User: The target is a CGCAxxGCC family protein from Bacillota, possibly just one domain of it, and the starting design is a 63-residue minibinder. How does it sit?

Target: MTKTAADKAKEFYLDDGYNCAEASWLGLSQDLDKKEQALGVKMVSGFGGGATVGSLCGALSGAIMGIGRWYGRELGGPRSEEAKNLTKALVDAFVAEYGSLDCQGIKPKSDDYRTKCAEYVAFAVRKAEELMDQGASDDDCG

Starting design: MSSDERQALYLELLPQARAENRRERAAAGLPTEDADMSVNERIRREYRIHRRAVQYLFAIEAQ

Modelled complex:
């Protein structure tokens, strides 16, 4: 079976020792050259563990960065409303699915928490790809 | 396959992905020229092209 970006992100998280934020970024940056991808990993590392303090889920942080590299503000350019719209839609979908966006609130306390956190990574990456491809659907039809 | 080989293969797949995207847009009656597209439409086109090339890469890796 052909793997998806979400499958790759789960492997980065489960098999390669990356945190949720790094894994989501890596799944969404498979087209970048090694240097650019590596820079993103460094930039996103602190977002693991809910920005280290159990806040915004790292899976979301990495996926938001994945959206931003396409739809984000150009240097010297105007604000990107699309990056904001897609980010809001991603976060809203995540909260609808899991009840919260906070790592502290959704990370299982059991020793096998990595299975559930991998699910968060896969969801965030899959949803980010859907949104980047189709746009934020709620804006049009409700 | 090494990271460098993987990147080189991806770059070889991009022209194919771009050509296929253009043909599909034309067949669907959608704009194919930048002058007929908004900034967001051009970004979404580029995203779709690169994603397609990555999908080809993943399919090759699965073989």
């Amino acid at each position: 079976m052909t793997k998806t970006a979400a499958d790759k992100a789960k492997e980065f998280y489960l098999d390669d020792g990356y945190n949720c934020a790094e894994a989501s970024w890596l799944g969404l940056s498979q087209d970048l050259d090694k240097k650019e991808q590596a820079l993103g990993v460094k930039m996103v590392s602190g977002f693991g563990g809910g920005a280290t303090v159990g806040s915004l889920c790292g899976a979301l942080s990495g996926a938001i960065m994945g959206i931003g590299r396409w739809y984000g503000r150009e240097l010297g350019g105007p604000r990107s409303e699309e990056a904001k719209n897609l980010t809001k839609a991603l976060v809203d979908a995540f909260v609808a699915e899991y009840g919260s966006l906070d790592c502290q609130g959704i990370k299982p306390k059991s020793d096998d928490y990595r299975t559930k956190c991998a699910e968060y990574v896969a969801f965030a990456v899959r949803k980010a790809e859907e949104l980047m491809d189709q746009g934020a659907s709620d804006d049009d039809c409700g | 396959m090494s990271s460098d080989e993987r990147q080189a293969l991806y770059l070889e797949l991009l022209p194919q992905a771009r050509a296929e995207n253009r043909r599909e847009r034309a067949a669907a009656g959608l704009p194919t020229e930048d002058a007929d597209m908004s900034v967001n439409e051009r970004i979404r086109r580029e995203y779709r092209i690169h994603r397609r090339a990555v999908q080809y890469l993943f399919a090759i890796e699965a073989q």

Reply: All structures and binding changes here are a computational model's predictions, not observations. The binder's second helix supplies most of the interface. Its Ile43, Tyr47 and His50 gather around target Trp70, while Arg44 forms a salt bridge with target Glu82, and Arg48 and Arg51 pair with target Asp133. Farther along, binder Phe58 and Glu61 meet target Lys8. The first helix lies beside the target loop from Gln30 to Asp33.

User: What happens with Q7M, Y10Q and R48F together? Gln7 rests against target Asp33, Tyr10 against Asp31, and Arg48 pairs with Asp133.

Reply: The combination is predicted to impair binding severely, leaving no reliable pose. Phenylalanine cannot replace arginine's salt bridge, which may matter, but the first-helix mutations could contribute too. The starting design remains the working design.

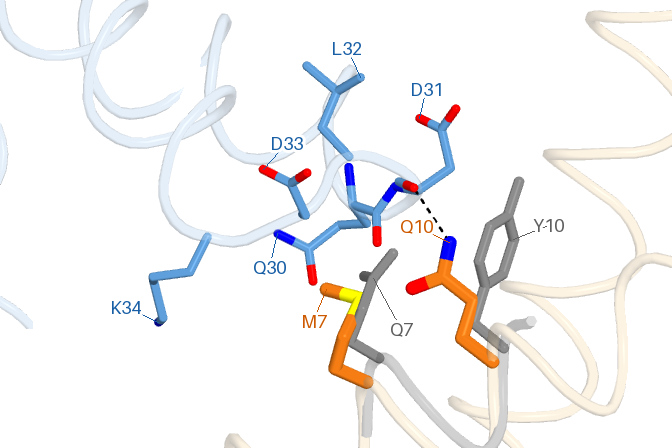
Q7M and Y10Q near target Asp31 and Asp33, with old side chains in gray, new ones in orange and target residues in blue. Each close-up shows one of several predicted models, with close polar atoms joined by dashes; the text counts only contacts that most of the models share.

User: And R44E, R48Q and V54K? Arg44 reaches target Tyr71, Glu82 and Met132, Arg48 holds Asp133, and Val54 touches Gln30 and Asp31.

Reply: These are expected to impair binding greatly and are dropped. No dependable pose emerges. Removing positive charges and putting glutamate near target Glu82 plausibly creates repulsion, though no single mutation can be blamed.

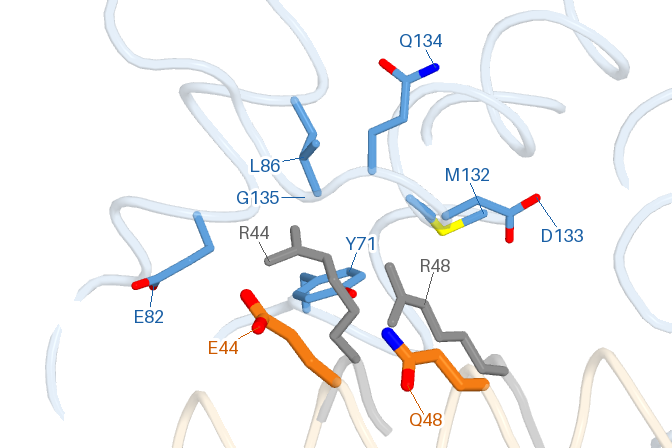
R44E and R48Q beside target Tyr71, Glu82 and Asp133.

User: Arg51 also forms a salt bridge with target Asp133. What does R51Q do alone?

Reply: Predicted binding is about the same. Gln51 hydrogen bonds to target Glu129 instead, which may offset the lost bridge. The working design keeps arginine.

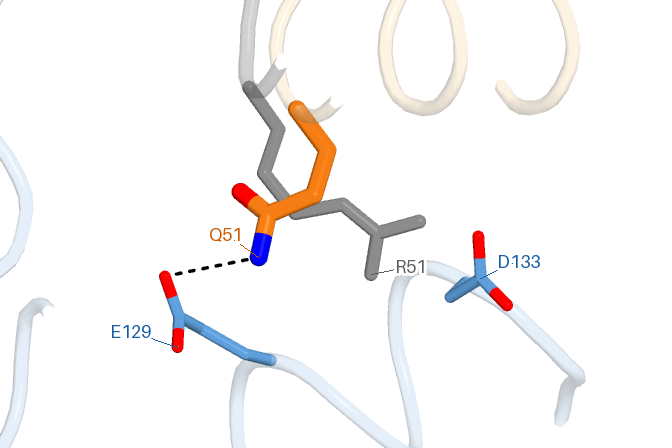
R51Q with target Glu129 and Asp133.

User: How about N40K, Y47R and A59N? Asn40 touches target Glu82, Tyr47 lies against Trp70, Met132 and Asp133, and Ala59 only grazes Thr2.

Reply: This design is predicted to impair binding sharply, has no credible pose and is set aside. Replacing an aromatic ring with a charged group beside tryptophan and methionine is a likely cost, although the mutations are not separated here.

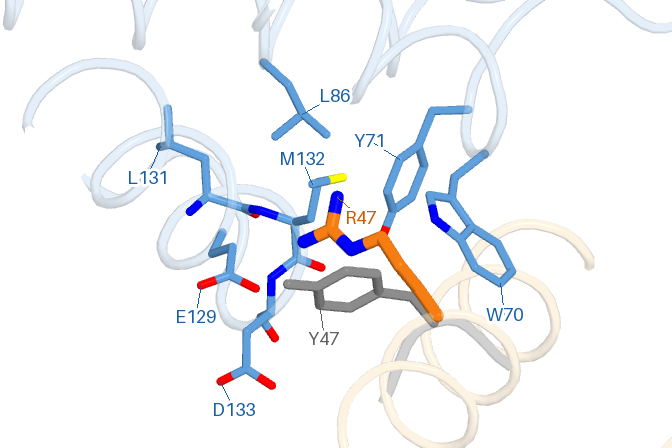
Y47R, overlaid on the earlier pose, near target Trp70, Met132 and Asp133.

User: Ser3, at the start of the first helix, just brushes target Lys34. What about S3Y?

Reply: It leaves predicted binding essentially unchanged and is not kept. Tyr3 reaches target Lys34 and Gln37, but binder Arg6 loses its hydrogen bond to target Gln30, so gains and losses may cancel.

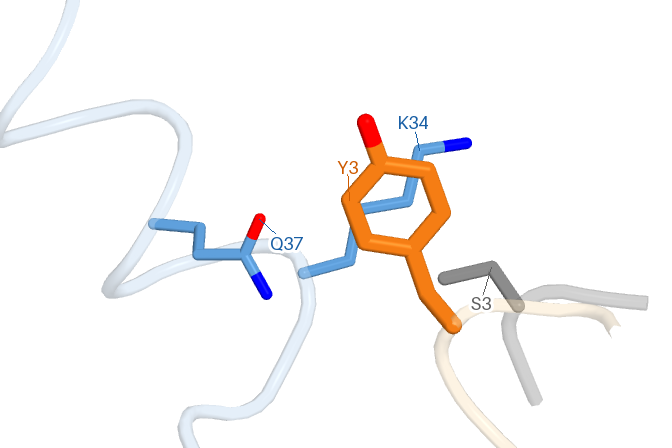
S3Y beside target Lys34 and Gln37.

User: What of Y10R, E46W and R48T? Tyr10 contacts target Asp31, Glu46 skims Trp70, and Arg48 bridges to Asp133.

Reply: Together they are predicted to impair binding heavily, so none is adopted. With no trustworthy pose, the cause is uncertain. Threonine gives up the salt bridge, and a bulky tryptophan might crowd target Trp70.

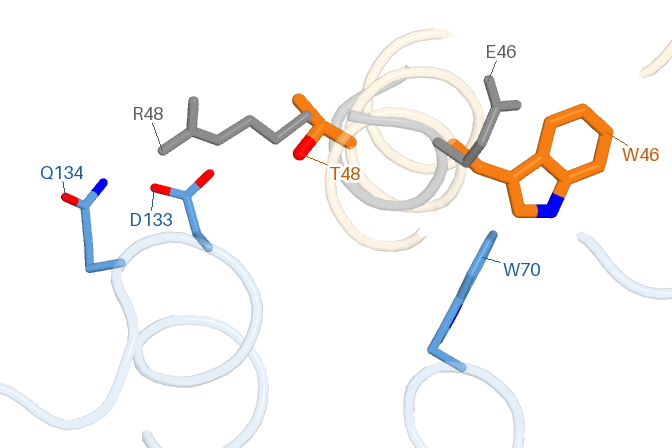
R48T and E46W, overlaid on the earlier pose, near target Asp133 and Trp70.

User: And E46H alone, at that light contact with target Trp70?

Reply: No real change in binding is predicted. His46 also makes only glancing contact, suggesting that neither side chain contributes much. Glu46 stays for now.

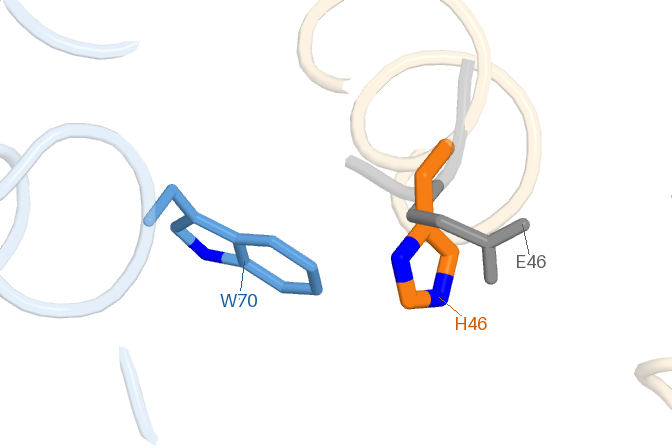
E46H next to target Trp70.

User: His50 sits against the same target tryptophan. What does H50S do?

Reply: It is predicted to impair binding drastically, and the binder no longer settles into a reliable position. Serine is probably too small to replace the ring's contact with Trp70. The working design retains histidine.

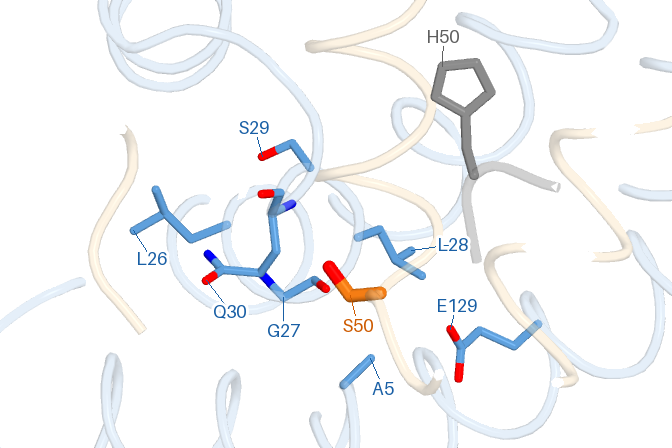
H50S, overlaid on the earlier pose, with target Leu26, Gly27, Gln30 and Glu129.

User: What about V54P, where the valine touches target Gln30 and Asp31?

Reply: Proline is expected to impair binding severely, yields no convincing pose and is discarded. It lacks the backbone hydrogen needed for helical hydrogen bonding, so it probably distorts the main binding helix.

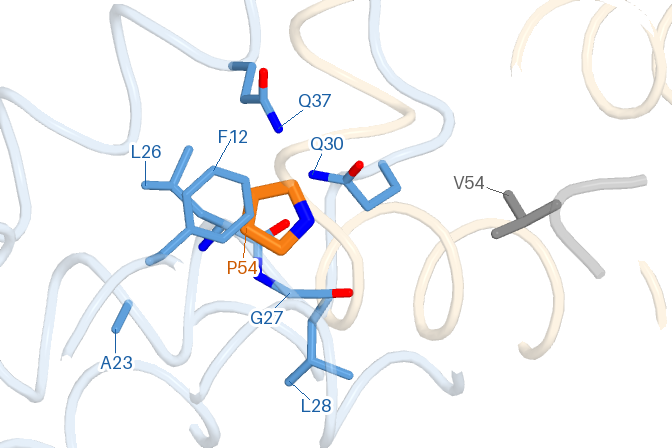
V54P, overlaid on the earlier pose, with target Leu26, Gly27 and Gln30.

User: Phe58 lies against target Thr4, Lys8 and Gln30. How does F58Q fare?

Reply: Computed binding stays about level. Gln58 touches target Thr2 and hydrogen bonds to the backbone of Lys3, so this end of the helix seems to accept either polar or aromatic contacts. Phe58 remains in the working design.

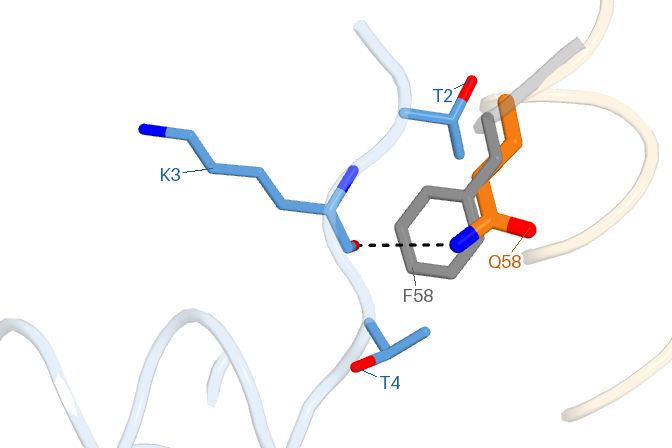
F58Q, with the old binder overlaid on the new pose, near target Thr2, Lys3 and Thr4.

User: And Y47V alone? That tyrosine spans target Trp70, Met132 and Asp133.

Reply: It is predicted to impair binding greatly, with no dependable pose, and is not kept. Valine is hydrophobic but short, so it probably cannot cover the surface that the ring does.

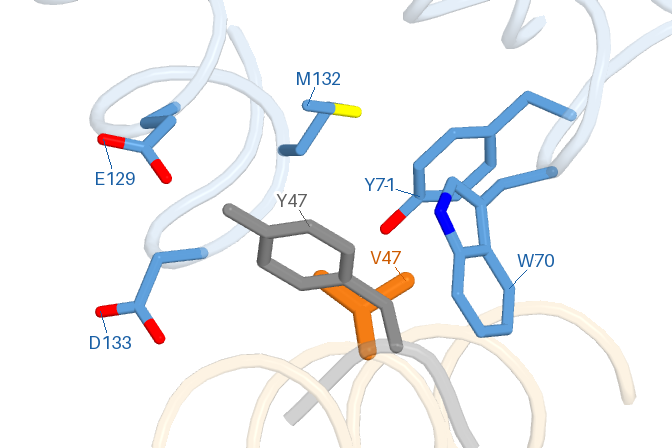
Y47V among target Trp70, Met132 and Asp133.

User: Ile43 nestles against target Trp70 and Tyr71. What happens with I43R?

Reply: This mutation is predicted to improve binding, and it enters the working design. Arg43 keeps contact with target Tyr71 and adds a hydrogen bond to the backbone of Gly72. Its long stem likely preserves some packing while the tip reaches a polar partner that isoleucine cannot use. Positive charge may also suit the nearby target Glu74.

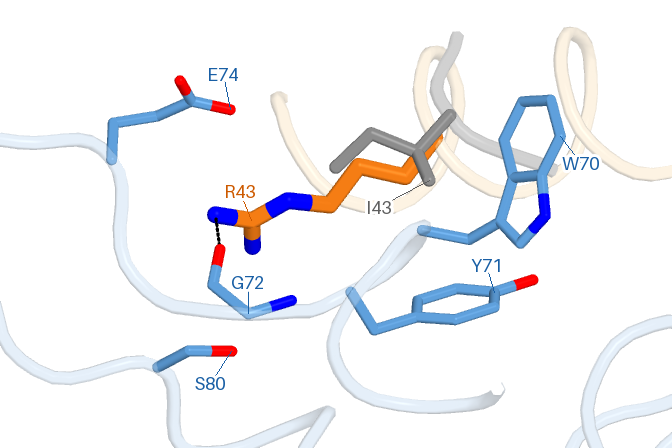
I43R with target Trp70, Tyr71, Gly72 and Glu74.

User: On that background, what about E46D, Y47F and V54R? Glu46 grazes target Trp70, Tyr47 covers Trp70, Met132 and Asp133, and Val54 now only brushes Asp31.

Reply: The set is predicted to improve binding, and all three join I43R in the working design. Asp46 rests against target Trp70, Phe47 keeps the ring's contacts and adds Glu129, and Arg54 touches Gln30 and forms a salt bridge with Glu129. Keeping the ring while adding a charge pair could explain the gain, but no mutation can be credited individually.

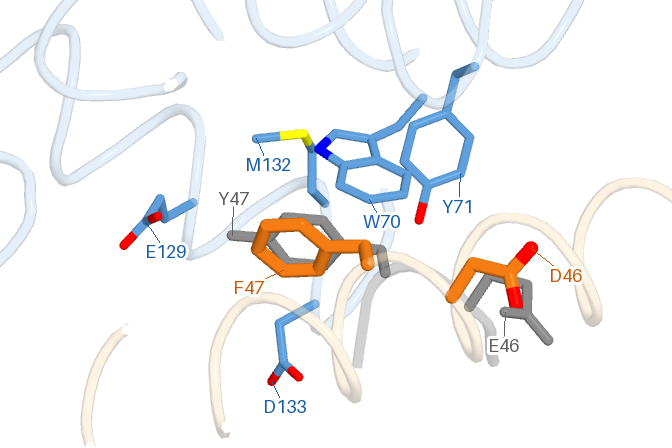
Y47F and E46D near target Trp70, Glu129, Met132 and Asp133.

User: What does H50S do in this working design, where His50 still meets target Trp70?

Reply: It is again predicted to impair binding, though less drastically, and His50 stays. A pose survives, with Ser50 touching Trp70, but binder Arg6 loses its hydrogen bonds to target Gln30, and Arg54 loses its packing there. The stronger surrounding interface may cushion the loss of the ring.

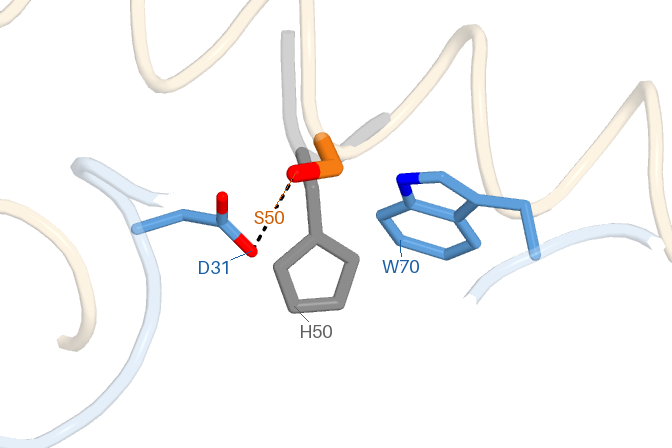
H50S with target Asp31 and Trp70.

User: Back on the first helix, Gln7 touches target Asp33. What about Q7Y?

Reply: The prediction is for much the same binding, so Gln7 is retained. Tyr7 contacts target Leu32 as well as Asp33, but extra contact with this loop apparently adds little.

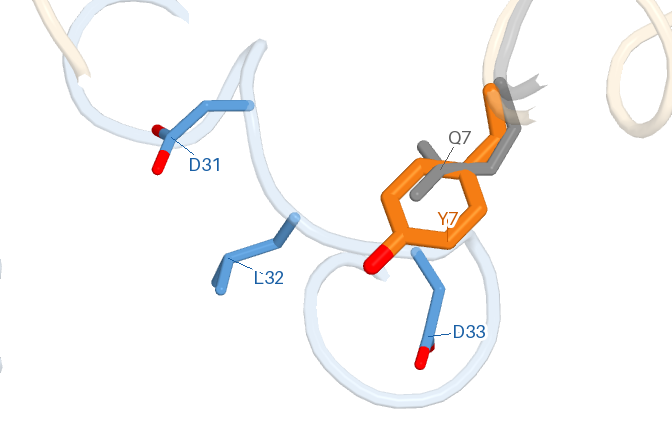
Q7Y beside target Leu32 and Asp33.

User: How do Y10E, D46E and F47L fare? Tyr10 meets target Asp31, Asp46 meets Trp70, and Phe47 spans Trp70, Glu129, Met132 and Asp133.

Reply: They are predicted to impair binding sharply, give no reliable pose and are dropped. D46E merely restores the starting residue, so suspicion falls more on losing the ring at 47 or placing a negative charge beside target Asp31. Their shares remain unresolved.

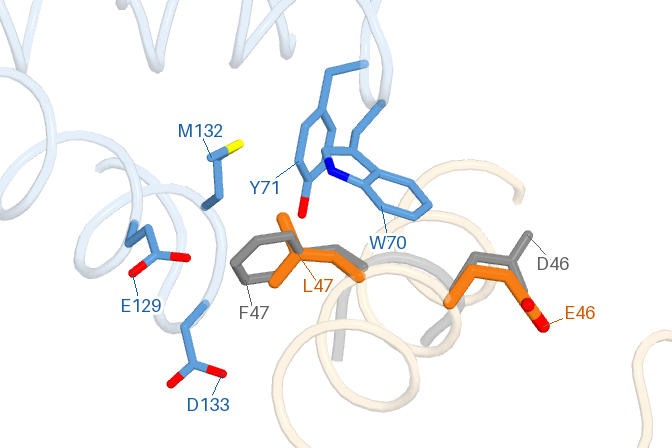
F47L and D46E near target Trp70, Met132 and Asp133.

User: Asn40, near the start of the second helix, touches target Glu82. What does N40L do?

Reply: Leucine is expected to impair binding, so asparagine stays. Leu40 contacts target Tyr71 as well as Glu82, while binder Arg44 loses its hydrogen bond and packing with Tyr71. The new contact seems to come at the expense of a more useful one.

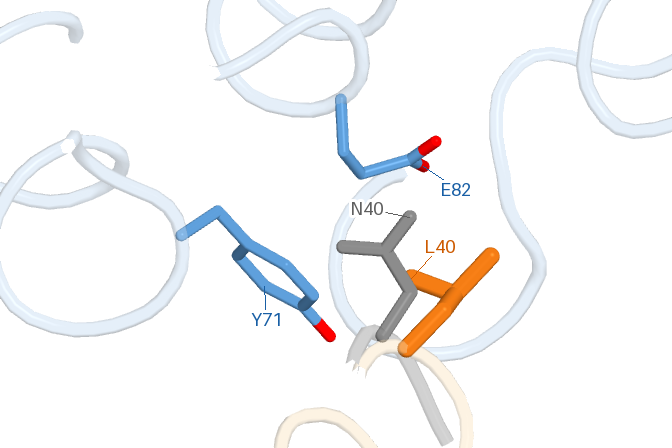
N40L with target Tyr71 and Glu82.

User: And Q7L, R48Q and R51Q? Gln7 touches target Asp33, and both arginines form salt bridges with Asp133.

Reply: This design is predicted to impair binding substantially and is not adopted. Leu7 finds no steady partner, Gln48 hydrogen bonds to target Asp133, and Gln51 to Glu129. Neutral hydrogen bonds probably cannot replace both salt bridges. R51Q alone makes little difference in the starting design, which points toward Arg48 or the combined loss of charge, though Q7L may contribute.

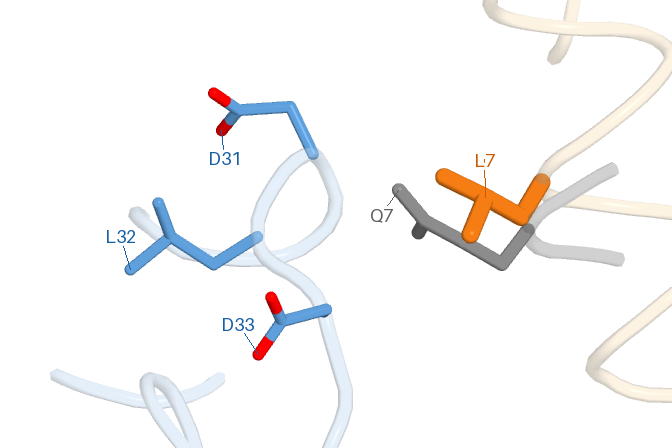
Q7L beside target Asp31, Leu32 and Asp33.

User: What about Q7R, D46V and H50K? Gln7 lies by target Asp33, while Asp46 and His50 both touch Trp70.

Reply: These are predicted to impair binding severely, with no credible pose, so the working design stands. Losing the histidine ring is a plausible cause, given H50S, but the other mutations cannot be excluded.

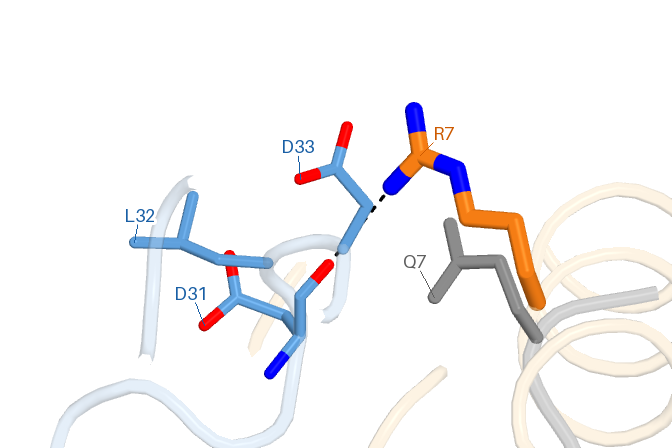
Q7R beside target Asp31, Leu32 and Asp33.

User: Which design comes out best overall?

Reply: The one carrying I43R, E46D, Y47F and V54R. It is predicted to improve binding greatly over the start, and its interface is modelled with confidence. In this complex, Arg43 also forms a salt bridge with target Glu74.

Final design: MSSDERQALYLELLPQARAENRRERAAAGLPTEDADMSVNERRRRDFRIHRRARQYLFAIEAQ

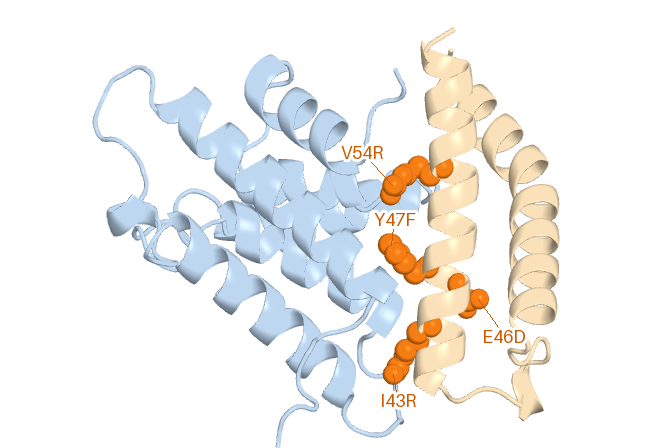
The whole final complex, with the target in pale blue, the binder in pale orange and side chains that differ from the start as orange spheres.

User: So what does this target want from a binder?

Reply: The predictions favor an unbroken helix that sets rings against target Trp70 and surrounds them with positive charge. Binder position 47 suits phenylalanine or tyrosine, covering target Trp70 and Met132, and position 50 suits histidine. Arginine at 43 reaches target Gly72 and Glu74. Arginines at 44, 48 and 54 pair with target Glu82, Asp133 and Glu129 respectively, although their value is inferred from combined mutations. Asp46 belongs to the best design, but its own contribution is unknown.

Positions 3, 7, 51 and 58 each tolerate a substitution without predicted gain. The predictions argue against small side chains at 47 or 50, proline within the binding helix, leucine at 40, and stripping positive charge from the face that meets the target's acidic residues.